Client: My target is a DUF1488 domain-containing protein from unclassified Hyphomicrobiales, with this sequence: MPLLTDPDSAFIRTERGVAFAMREGSTRQACLVTMEALQDMRTKYHADALETSEEEVFQARRPEIEAIARAKFDRGDLSDDGMVEVRAADIS

The starting design is a 91-residue minibinder: SAELRFRINVTLASLGEIDEVSGEVKERFEKVFGISPDEIRKLIKDPKKREEILNMLFEKAEKSEEAKKVVKQLYRALAEALQKARAAAAQ

Backbone model:
């Protein structure tokens, strides 16, 4: 089963980016999209709304961010502390 | 920190579902926190106890780099177990 959106999952802004969880049954996989990645997405997709916050970008682009996180998880691309990190290099 | 609390919350969710963690990782955790991951798994079935456990782990990990590292090690082991189980199911 692929990782699914966690419908009750909160997200939280951190110094490094936005942390969120994805669901595998009852278990959770911790994910993070970096500030740099969110800023790149803002430039690419939200250029006409320069005041858009990184959190607002995450909310608007969450399905796309989660698809990237899912793909990285499927190939075993976990950070040293077990998170799936969506980085600027992953945005294209 | 908010990231630390988020990480502990996800760790508890995964711990409730996954018990395939090495004894070495579990022993390190118990040495630092005074309670085993296996006991925590039983306790967090009660939502009130889950919140108490979350707060206790967070308070200790916020004050100790060793405790912070051990929480990260436990979660890394749980995340690896989840990934491996999913990879095996896909075959």
């Amino acid at each position: 089963m692929p990782l699914l959106t966690d419908p009750d999952s909160a997200f939280i802004r951190t110094e490094r980016g936005v942390a969120f969880a994805m669901r595998e049954g009852s278990t959770r996989q911790a994910c993070l999209v970096t500030m740099e990645a969110l800023q790149d997405m803002r430039t690419k997709y939200h250029a006409d709304a320069l005041e858009t916050s990184e959190e607002e970008v995450f909310q608007a682009r969450r399905p796309e961010i989660e698809a990237i996180a899912r793909a990285k998880f499927d190939r075993g691309d976990l950070s040293d502390d077990g998170m799936v990190e969506v980085r600027a290099a992953d945005i294209s | 920190s908010a990231e630390l609390r988020f990480r502990i919350n996800v760790t508890l969710a995964s711990l409730g579902e996954i018990d395939e963690v090495s004894g070495e990782v579990k022993e390190r955790f118990e040495k630092v926190f005074g309670i085993s991951p296996d006991e925590i798994r039983k306790l967090i079935k009660d939502p009130k106890k889950r919140e108490e456990i979350l707060n206790m782990l967070f308070e200790k990990a916020e004050k100790s780099e060793e405790a912070k590292k051990v929480v990260k090690q436990l979660y890394r082991a749980l995340a690896e177990a989840l990934q491996k189980a999913r990879a095996a199911a896909a075959q």

How does it sit on the target?

Consultant: All structures and binding changes here are computed, not measured. The binder uses helices 1 and 5. On helix 1, Phe6 lies against target Ile12, Ala19, Phe20 and Ala21, while Glu3 and Arg7 form salt bridges with target Arg16 and Asp81, respectively. Binder Val10, Ala13 and Ser14 gather around target Arg28. On helix 5, Tyr75 hydrogen-bonds to the target backbone, and Leu82, Gln83 and Arg86 surround target Phe73. This design is our first reference, and any variant that improves on the reference replaces it.

Client: Should Ile18Val go into the affinity-maturation round?

Consultant: No; it is predicted to undermine binding severely. Binder Ile18, in the loop after helix 1, rests against target Thr27. Valine is a carbon shorter and may not reach as well, but the variant has no reliable pose to confirm that.

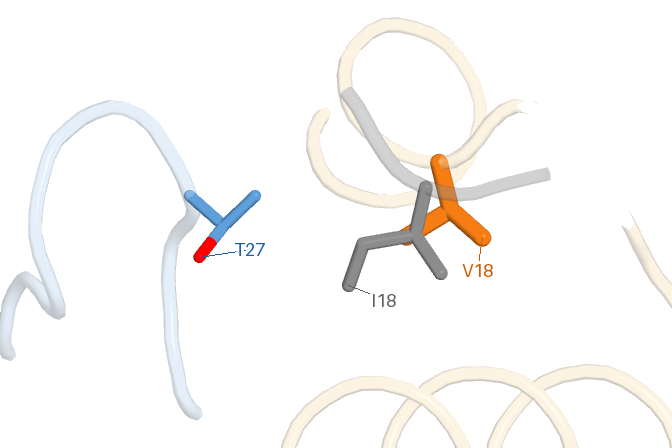
Ile18Val beside target Thr27, with the old side chain gray, the new one orange and the target's residues blue. The close-ups each come from a single predicted structure, whose polar contacts are dashed; only those that persist from model to model count as bonds in the text.

Client: Does Arg86Leu weaken or strengthen binding?

Consultant: It greatly weakens predicted binding. Binder Arg86 forms a salt bridge with target Asp74, hydrogen-bonds to the backbone of target Met1, and touches target Pro2 and Phe73. Leucine can make neither polar interaction, which may be why no dependable complex emerges.

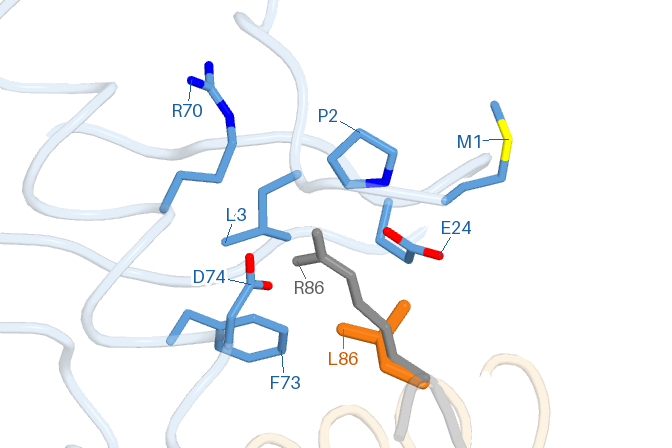
Arg86Leu overlaid on the reference pose, near target Met1, Phe73 and Asp74.

Client: Can you tell me how binding shifts, if at all, with Arg86Trp?

Consultant: It shifts sharply downward in the prediction, and the placement is uncertain. Tryptophan offers a broad ring that might suit target Phe73, but bulk apparently cannot replace arginine's flexible reach and charged tip.

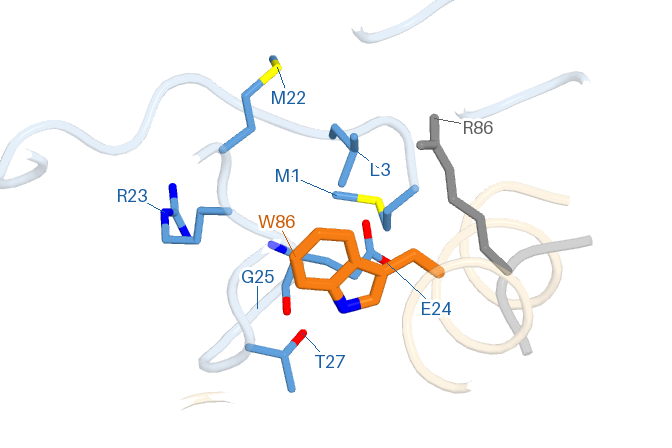
Arg86Trp overlaid on the reference pose, near target Met1, Glu24 and Thr27.

Client: Describe how the Arg7Glu variant binds compared with the reference.

Consultant: It is expected to bind far more weakly. Binder Arg7 lies against target Met83 and engages both the side chain and backbone of target Asp81. The new contacts are unresolved, but glutamate would plausibly repel that aspartate.

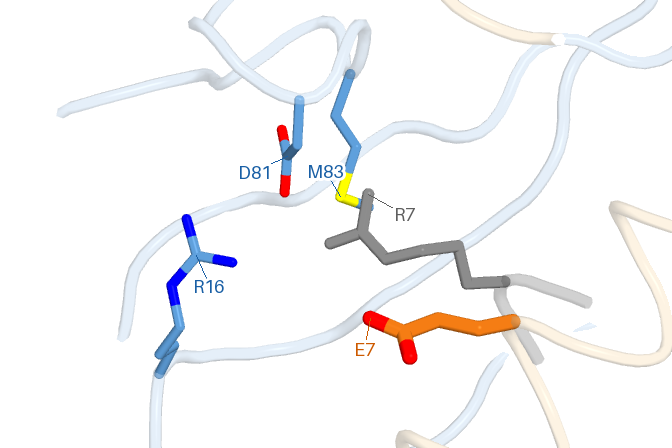
Arg7Glu with target Arg16, Asp81 and Met83.

Client: Should Glu3Gln go forward?

Consultant: No; modelled binding suffers badly. Binder Glu3, early in helix 1, touches target Thr14 and pairs with target Arg16. Glutamine keeps the size but drops the charge, so the salt bridge probably matters, although there is no trustworthy pose to inspect.

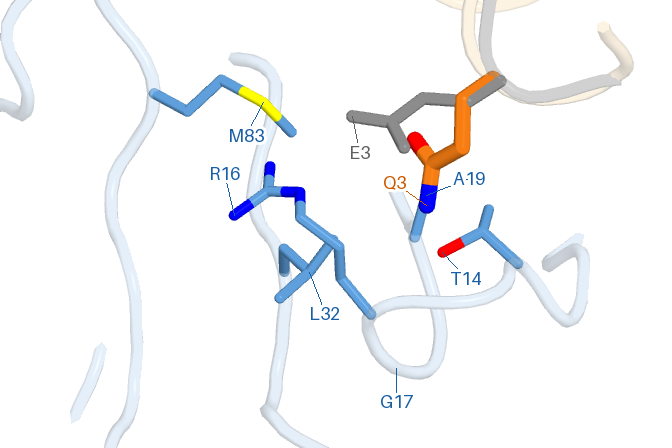
Glu3Gln overlaid on the reference pose, near target Thr14 and Arg16.

Client: Does Asn55Asp strengthen binding or weaken it?

Consultant: It weakens computed binding. Binder Asn55 is on helix 4 and has no consistent contact with the target, and the aspartate variant cannot be placed reliably. The contacts don't explain this loss.

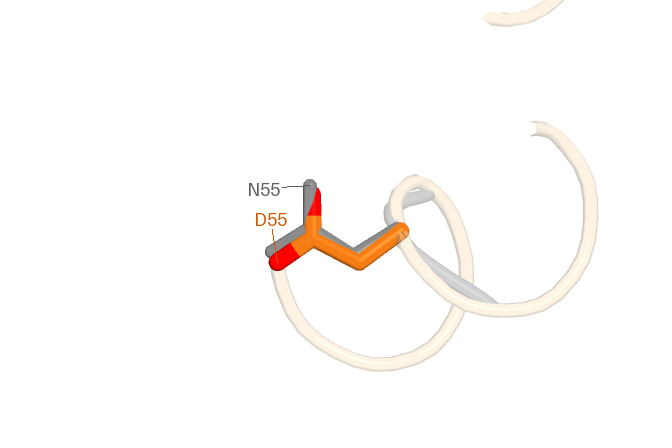
Asn55Asp overlaid on the reference pose, with no target residue close enough to draw.

Client: How does binding shift, if at all, with Ser14Gln and Gln83Asn together?

Consultant: Predicted binding falls steeply, with no settled pose. Binder Ser14 hydrogen-bonds to the backbone of target Arg28, while binder Gln83 meets target Phe73 and Gly76. Lengthening the first could crowd the interface and shortening the second could leave a gap, but their effects can't be separated.

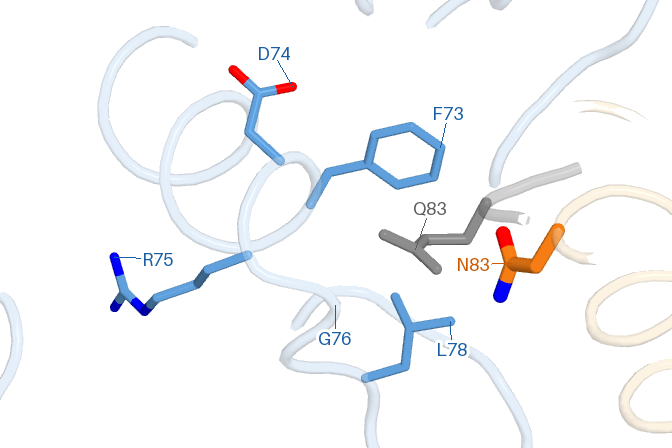
Gln83Asn with target Phe73, Asp74 and Gly76.

Client: How does the variant with Ala2Val and Arg86Tyr compare with the reference?

Consultant: It is modelled to bind much more weakly, in no clear orientation. Binder Ala2 only grazes target Ile12, whereas tyrosine at binder position 86 gives up the charge that pairs with target Asp74. That fits the earlier Arg86 losses, though the valine may contribute.

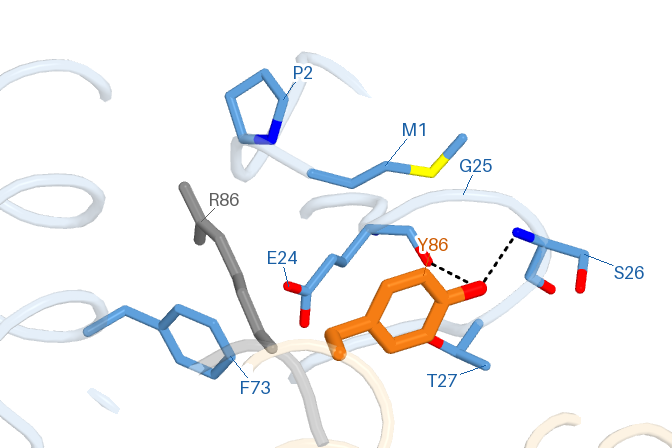
Arg86Tyr with target Met1, Pro2, Glu24 and Phe73.

Client: Should Glu17Lys with Arg86Asn go into the maturation round?

Consultant: No; the pair is predicted to damage binding heavily, leaving the geometry uncertain. Binder Glu17, at the end of helix 1, lies against target Ser26 and Thr27, and lysine reverses its charge. Asparagine lacks arginine's length and charge for reaching target Asp74. Either edit could be responsible.

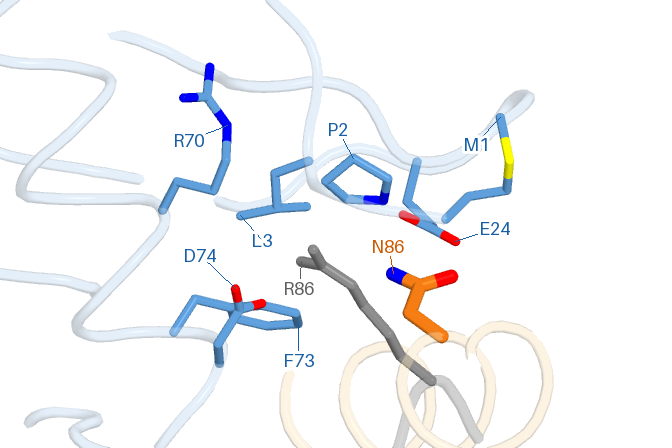
Arg86Asn overlaid on the reference pose, near target Met1, Phe73 and Asp74.

Client: Does Ala13Ile weaken or strengthen binding?

Consultant: It greatly strengthens predicted binding, and this variant becomes the reference. On helix 1, alanine touches only target Arg28, while isoleucine also reaches target Thr27. The larger side chain probably covers more of those residues' nonpolar parts. Elsewhere, binder Arg76 gains a hydrogen bond to the backbone of target Leu78, and binder Val10 loses touch with target Ala30.

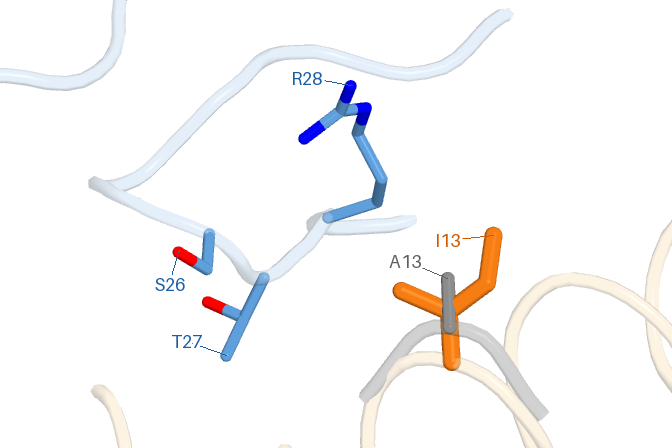
Ala13Ile with target Ser26, Thr27 and Arg28.

Client: Which way does binding move, if at all, when Asn9Asp is added?

Consultant: It moves downward in the prediction. Neither residue at this helix 1 position holds a lasting target contact. Hydrogen bonds rearrange on helix 5: binder Tyr75 gains one to target Gln29, binder Arg76 switches from the target backbone at Leu78 to Asp80, and binder Gln83 loses one to the backbone of target Asp74. None clearly explains the decline.

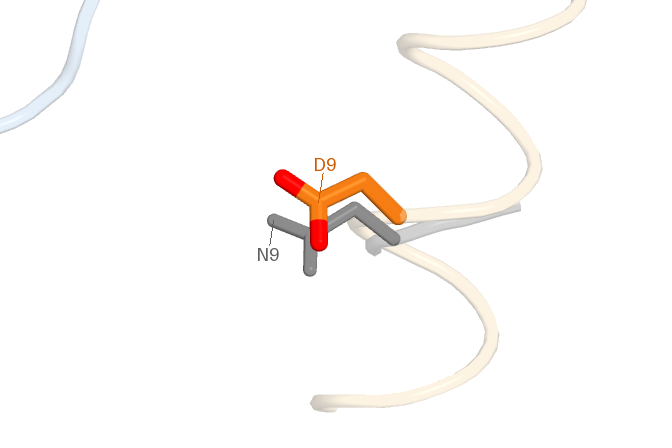
Asn9Asp, with no target residue near enough to draw.

Client: Describe how the variant with Lys72Leu and Arg86Glu binds relative to the reference.

Consultant: It is expected to bind far more weakly, and no convincing pose emerges. On helix 5, Lys72 touches target Asp81, and Arg86 also faces an acidic area. Removing one positive charge and reversing another probably suits this surface poorly, though the blame can't be apportioned.

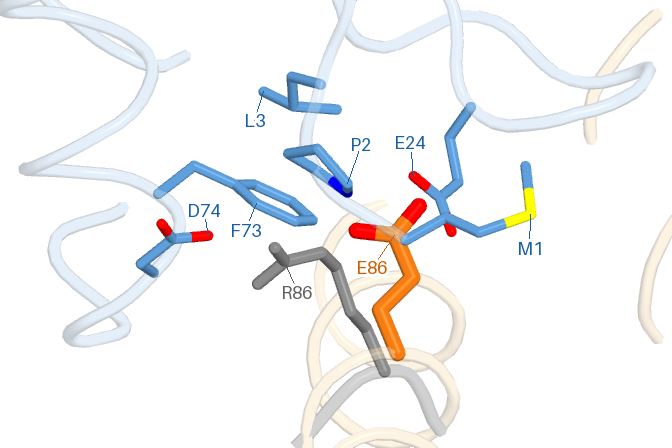
Arg86Glu overlaid on the reference pose, near target Glu24, Phe73 and Asp74.

Client: Is Gln83Phe one to carry forward?

Consultant: No; computed binding drops sharply. In the reference, binder Gln83 hydrogen-bonds to the target backbone at Phe73 and Asp74. Phenylalanine's ring cannot make those bonds and may be too bulky beside target Gly76, though its actual placement is unclear.

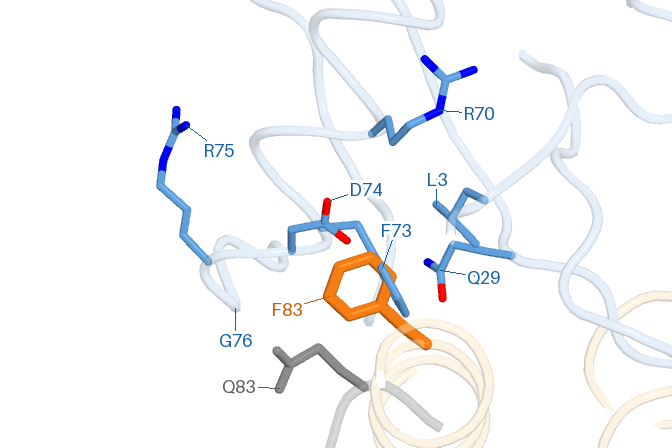
Gln83Phe overlaid on the reference pose, near target Phe73, Asp74 and Gly76.

Client: Does Arg7Tyr strengthen binding or weaken it?

Consultant: It strengthens modelled binding, so the reference now carries Tyr7 and Ile13. Tyrosine keeps the contacts with target Asp81 and Met83, trading the salt bridge for a hydrogen bond to that aspartate's backbone. Binder Val10 also regains target Ala30. A neutral residue may suit this spot because arginine can repel target Arg16, while glutamate can repel target Asp81.

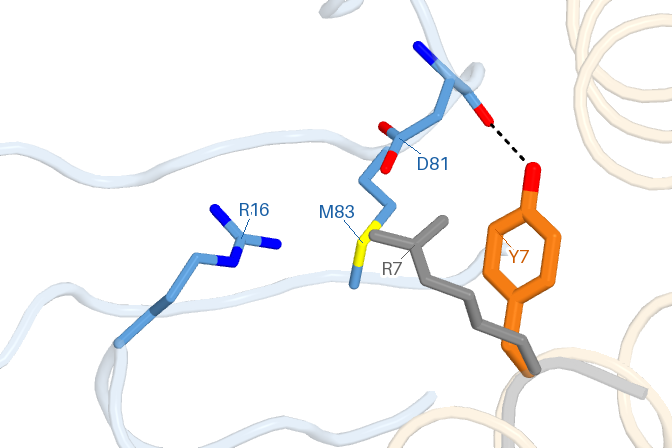
Arg7Tyr with target Arg16, Asp81 and Met83.

Client: Can you tell me whether binding shifts with Asn9Gln?

Consultant: It shifts far downward in the prediction. Glutamine extends the binder's amide side chain by one carbon, but neither version engages the target consistently. The contacts leave so large a loss unexplained.

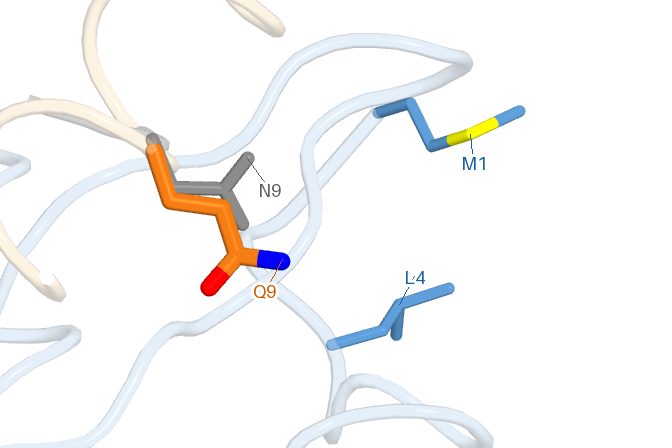
Asn9Gln with target Met1 and Leu4.

Client: How does the Glu51Tyr variant compare with the reference?

Consultant: It is predicted to bind much more weakly. Binder Glu51, on helix 4, has no regular partner on the target, and replacing its acid with an aromatic ring leaves the pose unresolved. No interface contact accounts for this.

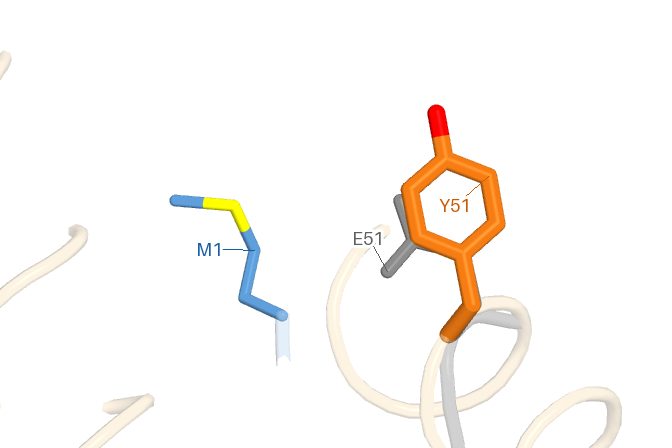
Glu51Tyr overlaid on the reference pose, near target Met1.

Client: Should Arg76Lys with Ala79Ile go into the maturation round?

Consultant: No; together they severely undermine computed binding. Binder Arg76 hydrogen-bonds to the backbone of target Ser79, whereas lysine touches target Asp80 and Gly82 without that bond. Binder Ala79 nestles against target Gly82, but isoleucine only brushes other residues. Farther along helix 5, Leu82 and Gln83 lose contacts around target Phe73, although binder Tyr75 gains a bond to the backbone of target Arg28. The helix may seat less well, but neither edit is tested alone.

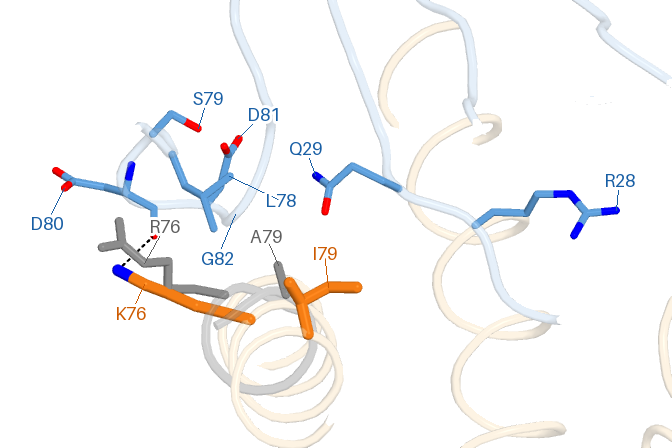
Arg76Lys and Ala79Ile with target Arg28, Gln29 and Leu78 through Gly82.

Client: Do Asn9Asp and Ile13Asp together weaken or strengthen binding?

Consultant: They strengthen predicted binding, and both enter the reference. Before, binder Asn9 has no stable partner and binder Ile13 lies against target Thr27 and Arg28. Now both aspartates, a helical turn apart, form salt bridges with target Arg28, and binder Asp9 also hydrogen-bonds to it through its own backbone. This apparently outweighs binder Arg50 coming near that positive charge and binder Arg76 losing contact with target Asp81. Asn9Asp alone fares worse in an earlier reference, so its value seems to depend on its surroundings, and neither edit earns sole credit.

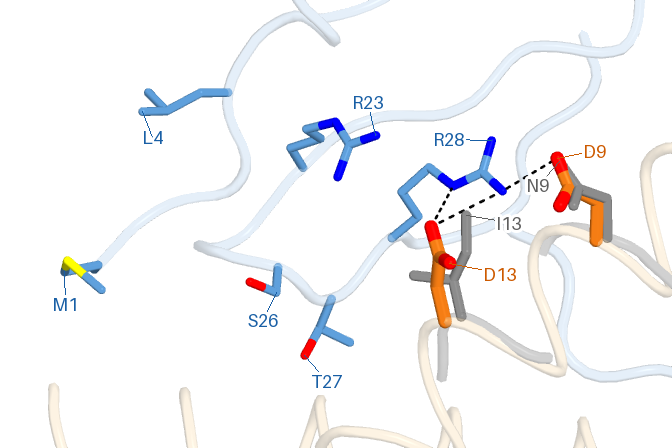
Asn9Asp and Ile13Asp with target Arg23, Ser26, Thr27 and Arg28.

Client: How does binding shift, if at all, with Val10Asn and Lys72Tyr?

Consultant: Modelled binding falls a long way. Binder position 10 still touches target Arg28 and Ala30, and binder position 72 still touches target Asp81, so the partners alone don't explain it. Burying a polar amide in place of valine, or losing a positive charge near an acid, could each be costly.

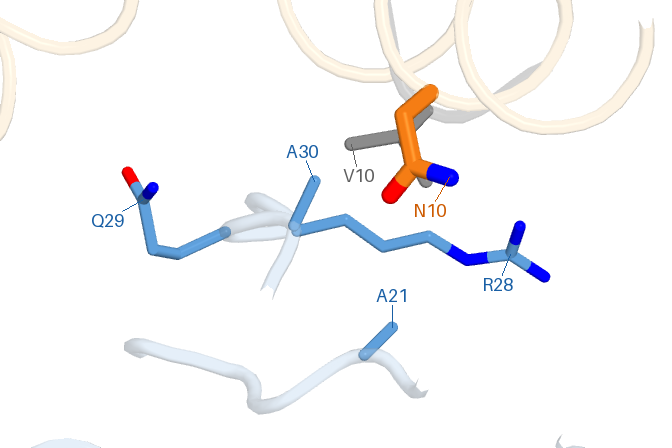
Val10Asn with target Ala21, Arg28, Gln29 and Ala30.

Client: Which design is best overall?

Consultant: The one carrying Arg7Tyr, Asn9Asp and Ala13Asp relative to the start. It is predicted to bind far better than the starting design, with a confidently modelled interface. Its sequence is: SAELRFYIDVTLDSLGEIDEVSGEVKERFEKVFGISPDEIRKLIKDPKKREEILNMLFEKAEKSEEAKKVVKQLYRALAEALQKARAAAAQ

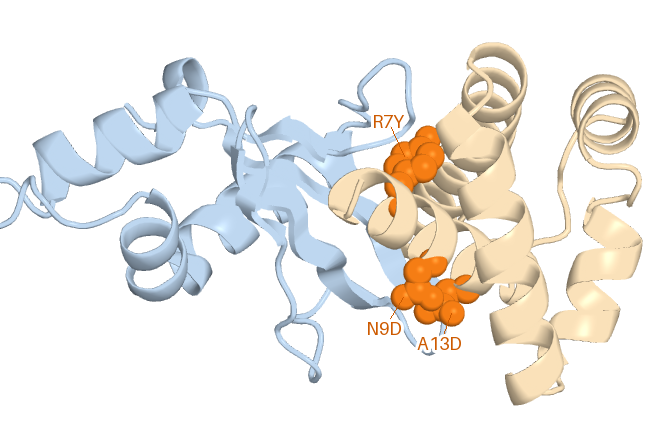
The whole final complex, with the target pale blue, the binder pale orange and the side chains that differ from the start as orange spheres.

Client: What does this target want from a binder?

Consultant: On helix 1, the predictions favor an acid at position 3 for target Arg16, a neutral tyrosine at 7 against target Asp81 and Met83, and aspartates together at 9 and 13 for target Arg28. Binder Phe6 and Val10 supply nonpolar contact and binder Ser14 a hydrogen bond to the target backbone, though no variant isolates their roles. Isoleucine is preferred to valine at binder position 18.

On helix 5, they favor glutamine at 83, bonding to the target backbone at Phe73 and Asp74, and arginine at 86, which lies against target Phe73 and pairs with a target acid, Asp74 initially and Glu24 in the final design. Binder Tyr75 bonds to target Gln29 and Ala30 but is untested. Keeping binder Lys72, Arg76 and the small Ala79 along the target loop around Gly82 is supported only by paired edits.

The predictions argue against replacing binder Arg86, neutralizing binder Glu3, or placing glutamate at binder position 7 or phenylalanine at 83. They also caution against assuming that a residue without target contacts is free to change, since the edits at binder positions 51 and 55 both lower expected binding.